# Side-chain substitutions in a nanobody against a staphylococcal DUF1798 protein

The target is a DUF1798 domain-containing protein from Staphylococcus.

Target sequence: MTERPFQQLLADISEVESRYIAAREGQQYDFNNDIVPFVGQIDAHLTQTEQATQQFIAQRERIETLLKTLSVSCHDARTSKKQFYDQLKTIKHDIMTIMQ

Starting nanobody, numbered sequentially along the chain: QVQLQESGGGLVQAGGSLRLSCAASGSISSINAMGWYRQAPGKEREFVAGIFDNGMTFYADSVKGRFTISRDNAKNTVYLQMNSLKPEDTAVYYCAVAPDIRGFVLGGIRQEIQYWGQGTQVTVSS

Computed backbone of the complex, before any changes:
Amino acid sequence: MTERPFQQLLADISEVESRYIAAREGQQYDFNNDIVPFVGQIDAHLTQTEQATQQFIAQRERIETLLKTLSVSCHDARTSKKQFYDQLKTIKHDIMTIMQ
Amino acid sequence: QVQLQESGGGLVQAGGSLRLSCAASGSISSINAMGWYRQAPGKEREFVAGIFDNGMTFYADSVKGRFTISRDNAKNTVYLQMNSLKPEDTAVYYCAVAPDIRGFVLGGIRQEIQYWGQGTQVTVSS
Repeated sequence: MTERPFQQLLADISEVESRYIAAREGQQYDFNNDIVPFVGQIDAHLTQTEQATQQFIAQRERIETLLKTLSVSCHDARTSKKQFYDQLKTIKHDIMTIMQ
Repeated sequence: QVQLQESGGGLVQAGGSLRLSCAASGSISSINAMGWYRQAPGKEREFVAGIFDNGMTFYADSVKGRFTISRDNAKNTVYLQMNSLKPEDTAVYYCAVAPDIRGFVLGGIRQEIQYWGQGTQVTVSS
């Protein structure tokens, strides 16, 4: 029960990374057709985690803060590669902490 | 607590240009996204363009290549340069500000947009 919403976020992180790689390779994203639905999907998955854990509030809040940012910035090739991957690593670490 | 002052609307012939401005004042430290929406007669209010603190910009497909959003952080002012205007661009244009992208993308726009301007009319005649 607790793990399923966070396993979904791991899949989301993979898609975030895929979109960033594509953006850096020249992929153009449409705000209404590509970005809005993706950000909405991420938000729905984050909402599912609000009730999944009461023990890891700080980690969940950090995941939420960072993933909200990355779900948008991954579509812009000008996003710093170092900053992007540092934040992605933090999210993965927090998810693994919760799922252990 | 935040005031938005829009200017630059008016009447223009098709193919013409207008430049909208929106200056934000007041308690603006928590605002990370600024942008423009528009509402044509009989239609829902729709996203036009947005810009974030880091300079990242987004456009509705209907205006890409014709409209350019920019921001002057020192003046807390956002601009919309509208070129190659079409009658379909006729609408009231609203300045909008939000804490983040959620105000522009998630659910009810009015609930997530923190502050709206009063609107400026843009009319494009054929």

All structures and outcomes here are computed predictions of binding, not measurements.

## 1. Met56 to arginine

Arginine in place of Met56, in the binder's CDR2, ranks about level with the starting design, our first reference. Methionine lies against the target's Val72, Ser73 and Asp76, whereas arginine touches only Asp76 and forms a salt bridge with it. The new charge pair may simply offset the lost packing. Met56 stays.

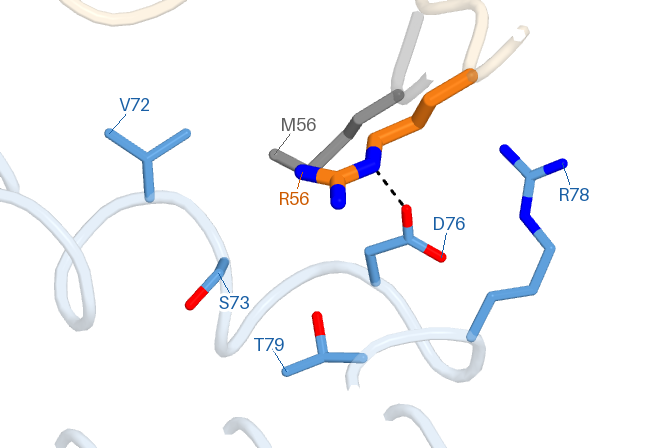
Arginine in place of Met56 near Val72, Ser73 and Asp76, with the old side chain gray, the new one orange and target residues blue. Only one of the repeated predictions is pictured each time, with dashes for its possible hydrogen bonds; only those that persist from model to model count as bonds in the text.

## 2. Phe58 to leucine

Leucine in place of Phe58, also in CDR2, leaves the prediction essentially unchanged. The ring reaches the target's Phe31, Ile35 and Val72; leucine keeps only Val72, and the binder's Val105 loses Phe31. New hydrogen bonds, from the binder's Thr57 to Arg78 and Asp61 to the Phe31 backbone, perhaps compensate. The reference stands.

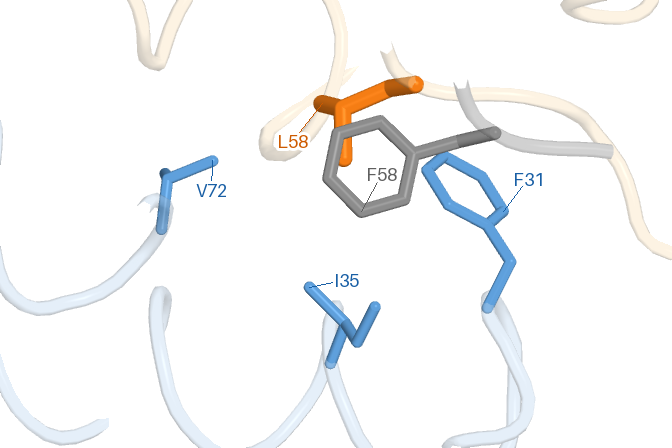
Leucine in place of Phe58, with the target's Phe31, Ile35 and Val72.

## 3. Ile101 to phenylalanine

With phenylalanine in place of Ile101 in CDR3, the design ranks much as before. Isoleucine rests on the target's Phe31 and Val72, but the variant cannot be placed with confidence, so we cannot say what the ring touches. It is not kept.

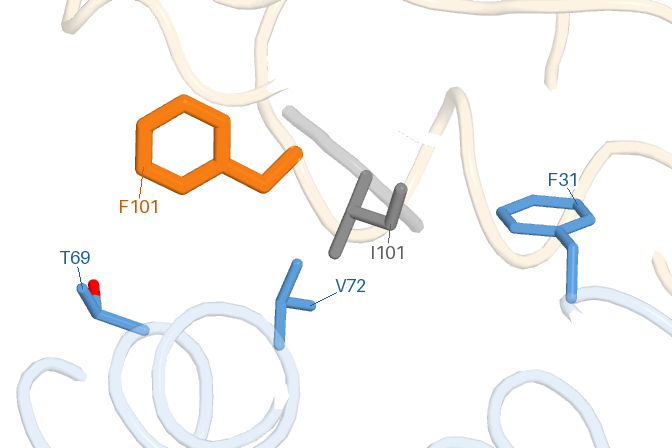
Phenylalanine in place of Ile101, with the target's Phe31, Thr69 and Val72.

## 4. Phe52 to asparagine

Asparagine in place of Phe52 in CDR2 makes no real difference to the prediction. Neither side chain holds a consistent contact with the target, which probably explains why such a change in chemistry passes unnoticed. Phe52 remains.

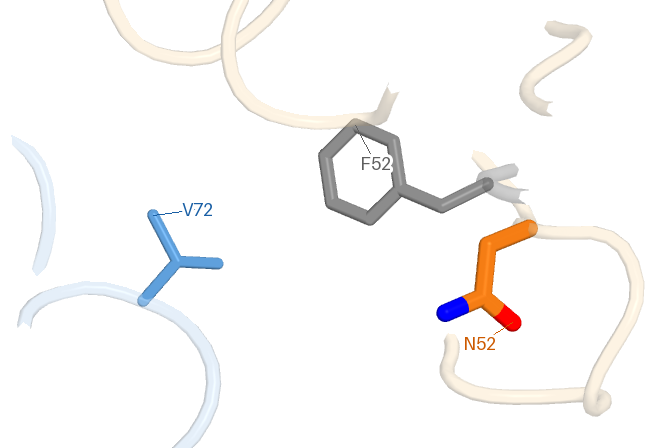
Asparagine in place of Phe52, with the target's Val72.

## 5. Arg102 to tyrosine

Tyrosine in place of Arg102 in CDR3 gives a far better predicted binder. Arginine forms a salt bridge with the target's Asp43, but also brings its positive charge close to Lys68. Tyrosine lies against Val39, Asp43 and Lys68 and hydrogen-bonds to both the side chain and backbone of Asp43. Elsewhere, the binder's Ile109 gains Val36, while its Lys64 loses a hydrogen bond to the Tyr29 backbone.

A neutral ring plausibly suits this helical surface because it covers nonpolar atoms without repelling the lysine. This design becomes the reference.

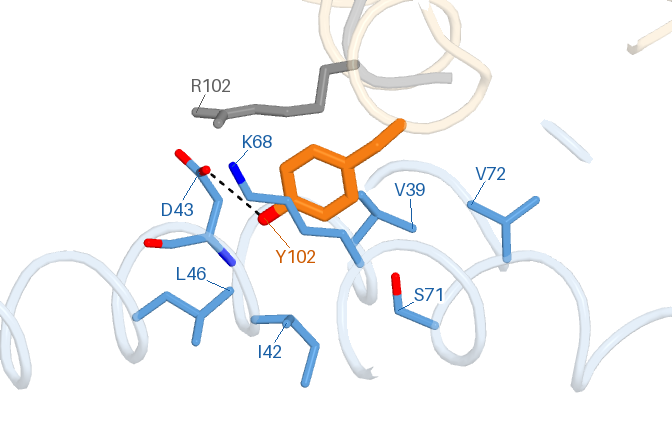
Tyrosine in place of Arg102, with target residues including Val39, Asp43 and Lys68.

## 6. Tyr102 to leucine

Leucine in place of Tyr102 comes out far behind in the prediction. It still touches the target's Val39, Asp43 and Lys68, but has neither the hydrogen bonds nor the broad, flat face of tyrosine. This step cannot separate those losses, though it suggests that being neutral and hydrophobic is not enough. Tyr102 is retained.

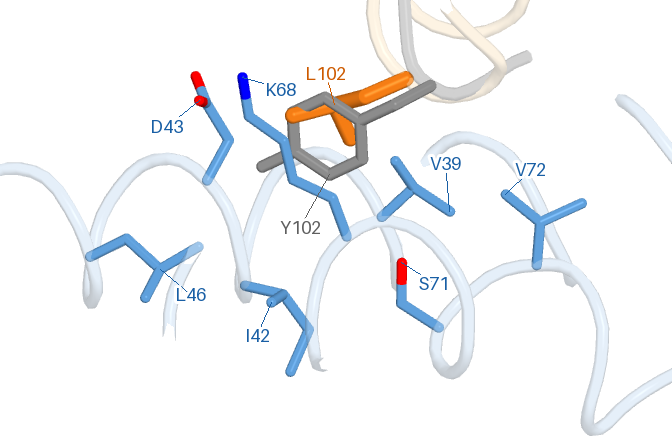
Leucine in place of Tyr102, with target residues including Val39, Asp43 and Lys68.

## 7. Ile101 to serine

Serine in place of Ile101 is much more likely to bind, by the model. In the current reference isoleucine touches only the target's Val72, and serine does the same. The gains lie elsewhere: the binder's Gly55 backbone hydrogen-bonds to Arg78, its Phe104 meets Phe31, and its Val105 reaches Ile35. A smaller residue may let both CDR2 and CDR3 settle more closely. Ser101 joins Tyr102 in the new reference.

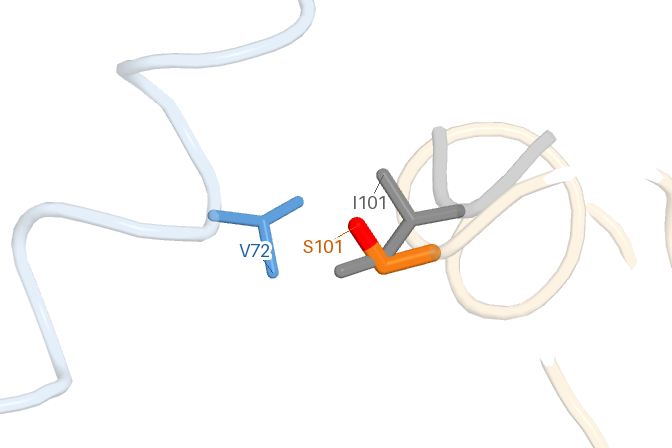
Serine in place of Ile101, with the target's Val72.

## 8. Met56 to phenylalanine

Phenylalanine in place of Met56 ranks worse. Methionine now spans the target's Val72, His75 and Asp76, where a helix gives way to a loop; the ring keeps only Asp76. The binder's Gly55 also loses its hydrogen bond to Arg78, and new contacts from its Phe58, Asp61 and Arg110 apparently do not make up the deficit. A flexible, nonpolar chain may follow this surface more easily. We keep Met56.

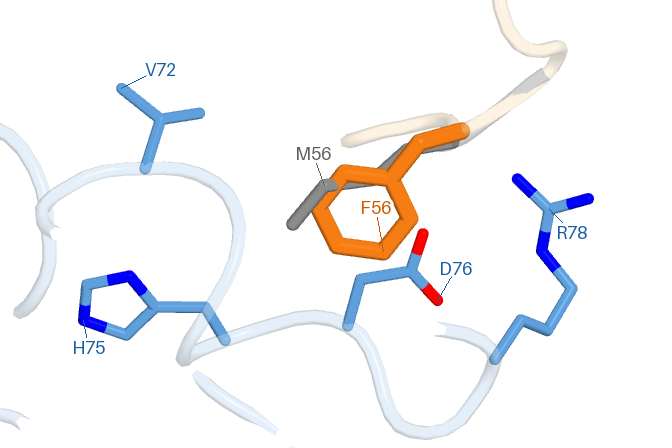
Phenylalanine in place of Met56, with the target's Val72, His75, Asp76 and Arg78.

## 9. Val105 to leucine

Leucine in place of Val105 in CDR3 makes a much poorer predicted binder. Valine nestles among the target's Phe31, Ile35, Val36 and Val39. Leucine trades Val36 for Val72, and the hydrogen bond from the binder's Gly55 to Arg78 disappears. Both residues are hydrophobic, so the likely problem is shape, with the longer chain disturbing a close fit. Valine stays.

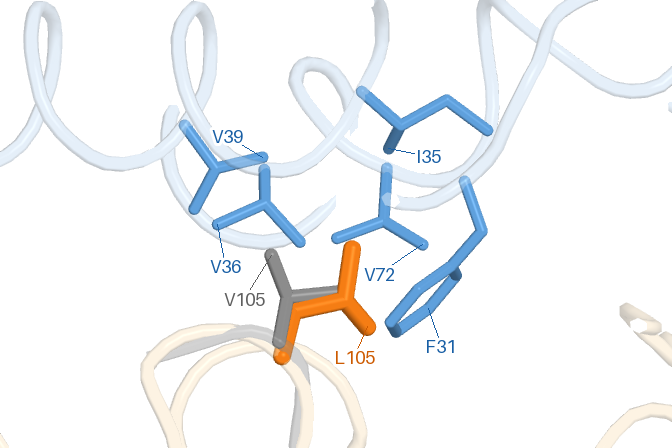
Leucine in place of Val105, with the target's Phe31, Ile35, Val36, Val39 and Val72.

## 10. Phe52 to leucine

Leucine in place of Phe52 comes out roughly even with the reference. The ring by now rests on the target's Val72, which leucine only grazes. The Gly55 hydrogen bond to Arg78 goes here too, at no clear cost, so we should be wary of blaming other setbacks on that bond alone. The substitution is not carried forward.

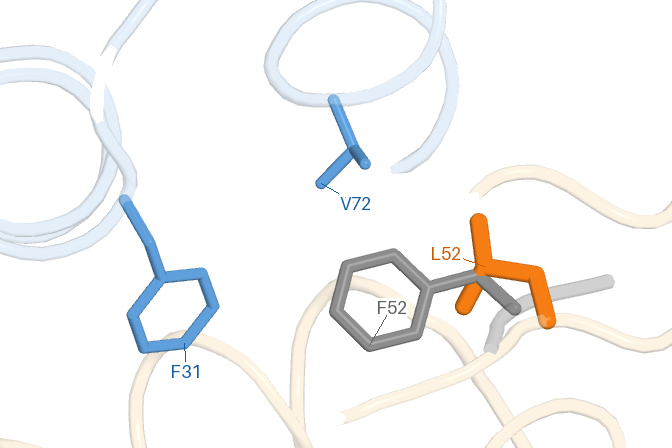
Leucine in place of Phe52, with the target's Phe31 and Val72.

## 11. Phe104 to glycine

With glycine in place of Phe104 in CDR3, the design ranks far worse. The ring-to-ring contact with the target's Phe31 is gone, glycine makes no lasting contact, and the nanobody adopts a different pose. Lost packing and a more flexible loop could both contribute. Phe104 is kept.

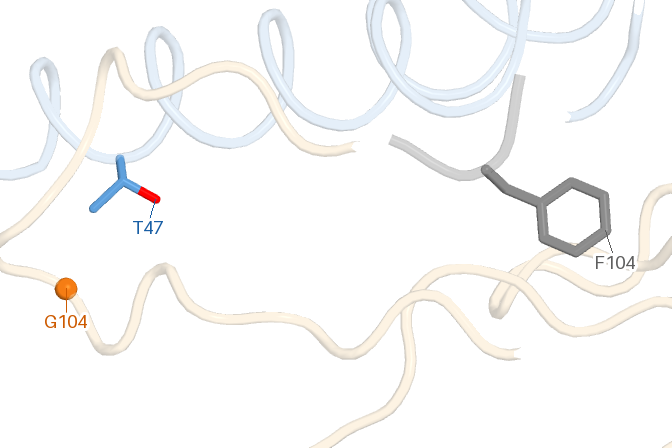
Glycine in place of Phe104, with the old binder laid onto the new pose and the target's Thr47 drawn.

## 12. Val105 to phenylalanine

Phenylalanine in place of Val105 is less likely to bind, by the model. It keeps the target's Phe31 and Val36 and adds Val72, but gives up Ile35 and Val39. The binder's framework Phe47 gains a backbone hydrogen bond to Asn32, while CDR2 loses contacts with Ile35, Asp76 and Arg78. Again a larger residue seems to unsettle the fit, although the penalty is smaller than for leucine and so does not simply follow size. The reference is unchanged.

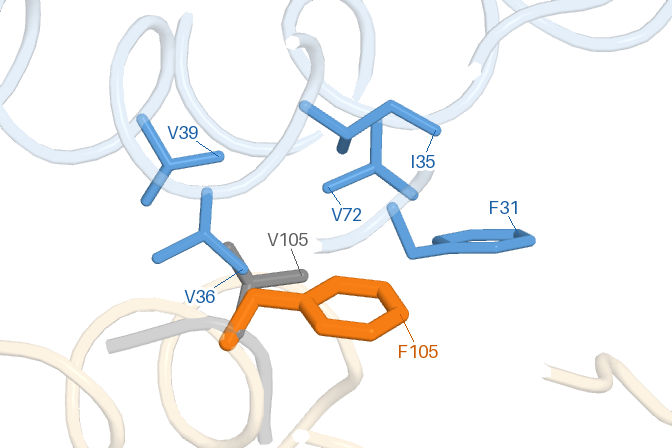
Phenylalanine in place of Val105, with the target's Phe31, Ile35, Val36, Val39 and Val72.

## 13. Met56 to arginine, on the current reference

Arginine in place of Met56 this time falls far behind in the prediction. It again forms a salt bridge with the target's Asp76 and now touches Arg78, but abandons Val72 and His75. The binder also loses Gly55's hydrogen bond to Arg78 and Phe104's contact with Phe31.

Both of those contacts arrived with Ser101, after this substitution had proved neutral in step 1. The improved interface may therefore have more to lose from the same change. Met56 stays.

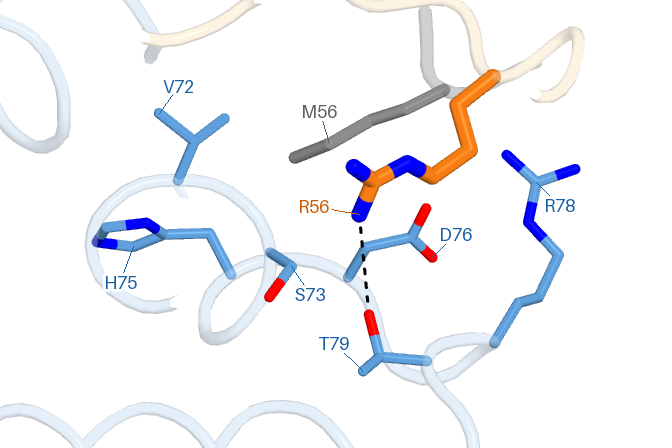
Arginine in place of Met56, with target residues including Val72, His75, Asp76 and Arg78.

## 14. Tyr102 to tryptophan

Tryptophan in place of Tyr102 ranks about the same. It lacks the hydrogen bond to the target's Asp43, but keeps the packing against Val39, Asp43 and Lys68 and extends to Ile42 and Leu46. Taken with the leucine result, this suggests that a large aromatic face matters most, and that extra coverage can stand in for the hydrogen bond. Tyrosine remains in the reference.

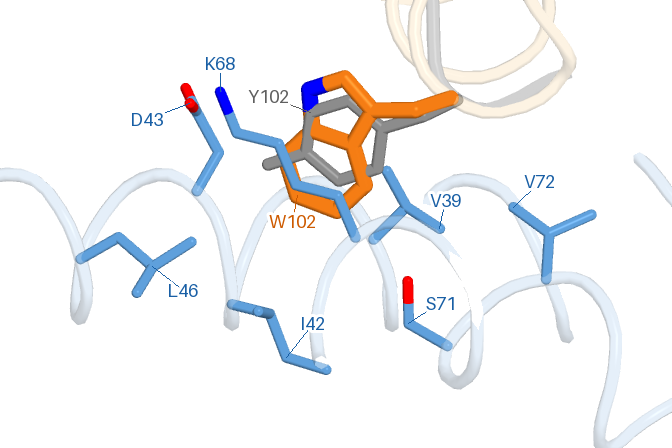
Tryptophan in place of Tyr102, with target residues including Val39, Ile42, Asp43, Leu46 and Lys68.

## 15. Phe58 to asparagine

Asparagine in place of Phe58 comes out ahead in the prediction. Phenylalanine leans on the target's Phe31 and Ile35. Asparagine lets go of Ile35, stays against Phe31 and hydrogen-bonds to the backbone of Tyr29 and Phe31, while the binder's Asn54 backbone gains a bond to Arg78.

Loops often leave backbone groups free, and an amide can pair with them as neither phenylalanine nor leucine can, which may account for the gain. Asn58 enters the reference.

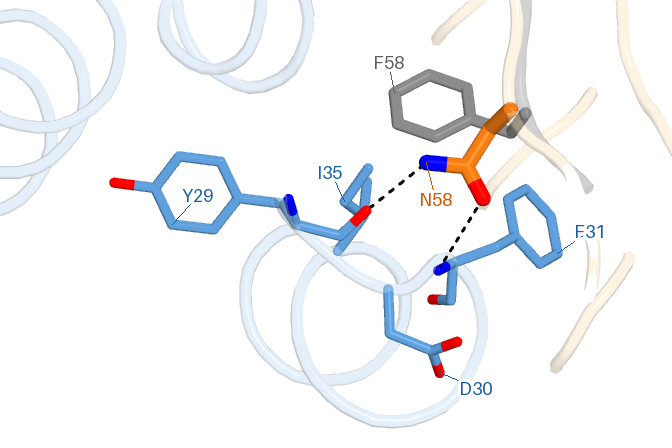
Asparagine in place of Phe58, with the target's Tyr29, Asp30, Phe31 and Ile35.

## 16. Val105 to methionine

Methionine in place of Val105 is a far poorer predicted binder. Valine sits against the target's Phe31, Ile35, Val36 and Val39, but the variant has no reliable pose from which to read contacts. The result agrees with leucine and phenylalanine in suggesting a site suited to a compact side chain. Val105 is retained.

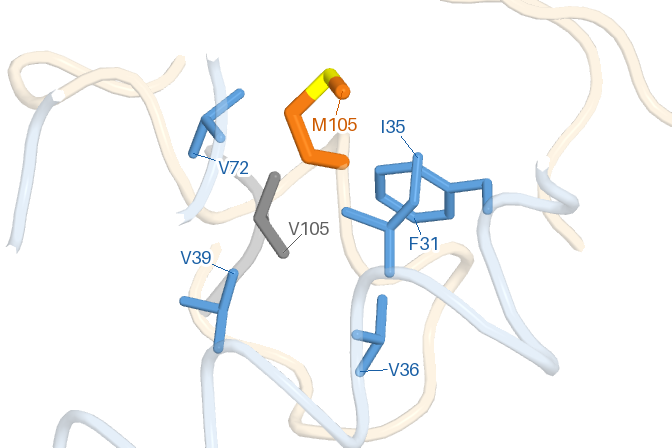
Methionine in place of Val105, with the variant laid onto the earlier design's pose beside the target's Phe31, Ile35, Val36, Val39 and Val72.

## 17. Tyr102 to arginine

Arginine in place of Tyr102, restoring the original residue, ranks far worse. Tyrosine covers the target's Val39, Asp43 and Lys68 and hydrogen-bonds to Asp43; with arginine, the position of the nanobody becomes uncertain. Losing the ring and returning a positive charge near Lys68 are plausible causes, and the gains at positions 58 and 101 do not rescue the design. Tyr102 stays.

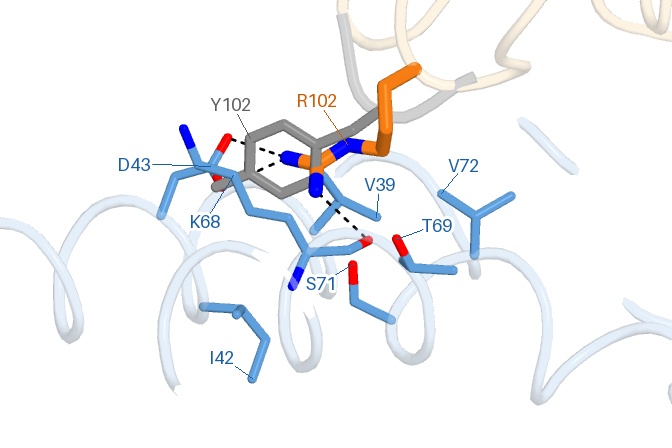
Arginine in place of Tyr102, with target residues including Val39, Asp43 and Lys68.

## The best design and what the target favors

The best design is the reference from step 15, carrying Asn58, Ser101 and Tyr102. It ranks far better than the start, and its interface is predicted with confidence.

Final sequence: QVQLQESGGGLVQAGGSLRLSCAASGSISSINAMGWYRQAPGKEREFVAGIFDNGMTNYADSVKGRFTISRDNAKNTVYLQMNSLKPEDTAVYYCAVAPDSYGFVLGGIRQEIQYWGQGTQVTVSS

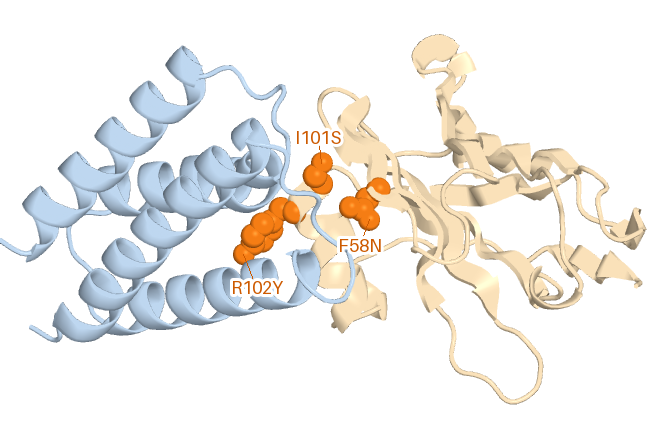
The final complex, with the target pale blue, the binder pale orange and the side chains that differ from the start as orange spheres.

The predictions favor a CDR3 fitted closely to the target's helices and neighbouring Phe31. Binder position 102 does best with a large aromatic, tyrosine or tryptophan, across Val39, Asp43 and Lys68. Position 105 favors compact valine among Phe31, Ile35, Val36 and Val39, position 104 a phenylalanine against Phe31, and position 101 a small serine beside Val72. The binder's Leu106, Ile109 and Arg110 extend this surface, the last through a salt bridge to Asp43, but none was varied.

In CDR2, the predictions favor asparagine at 58 to pair with the backbone of the target's Tyr29 and Phe31, and methionine at 56 against Asp76, while the backbone at 54 and 55 bonds to Arg78. Position 52 tolerated both substitutions tried.

The model disfavors larger side chains at 105, glycine at 104, leucine or arginine at 102 and, in the improved interface, phenylalanine or arginine at 56. At both 56 and 102, an arginine able to form a salt bridge ends up predicted to do worse than a neutral side chain that fits the surface.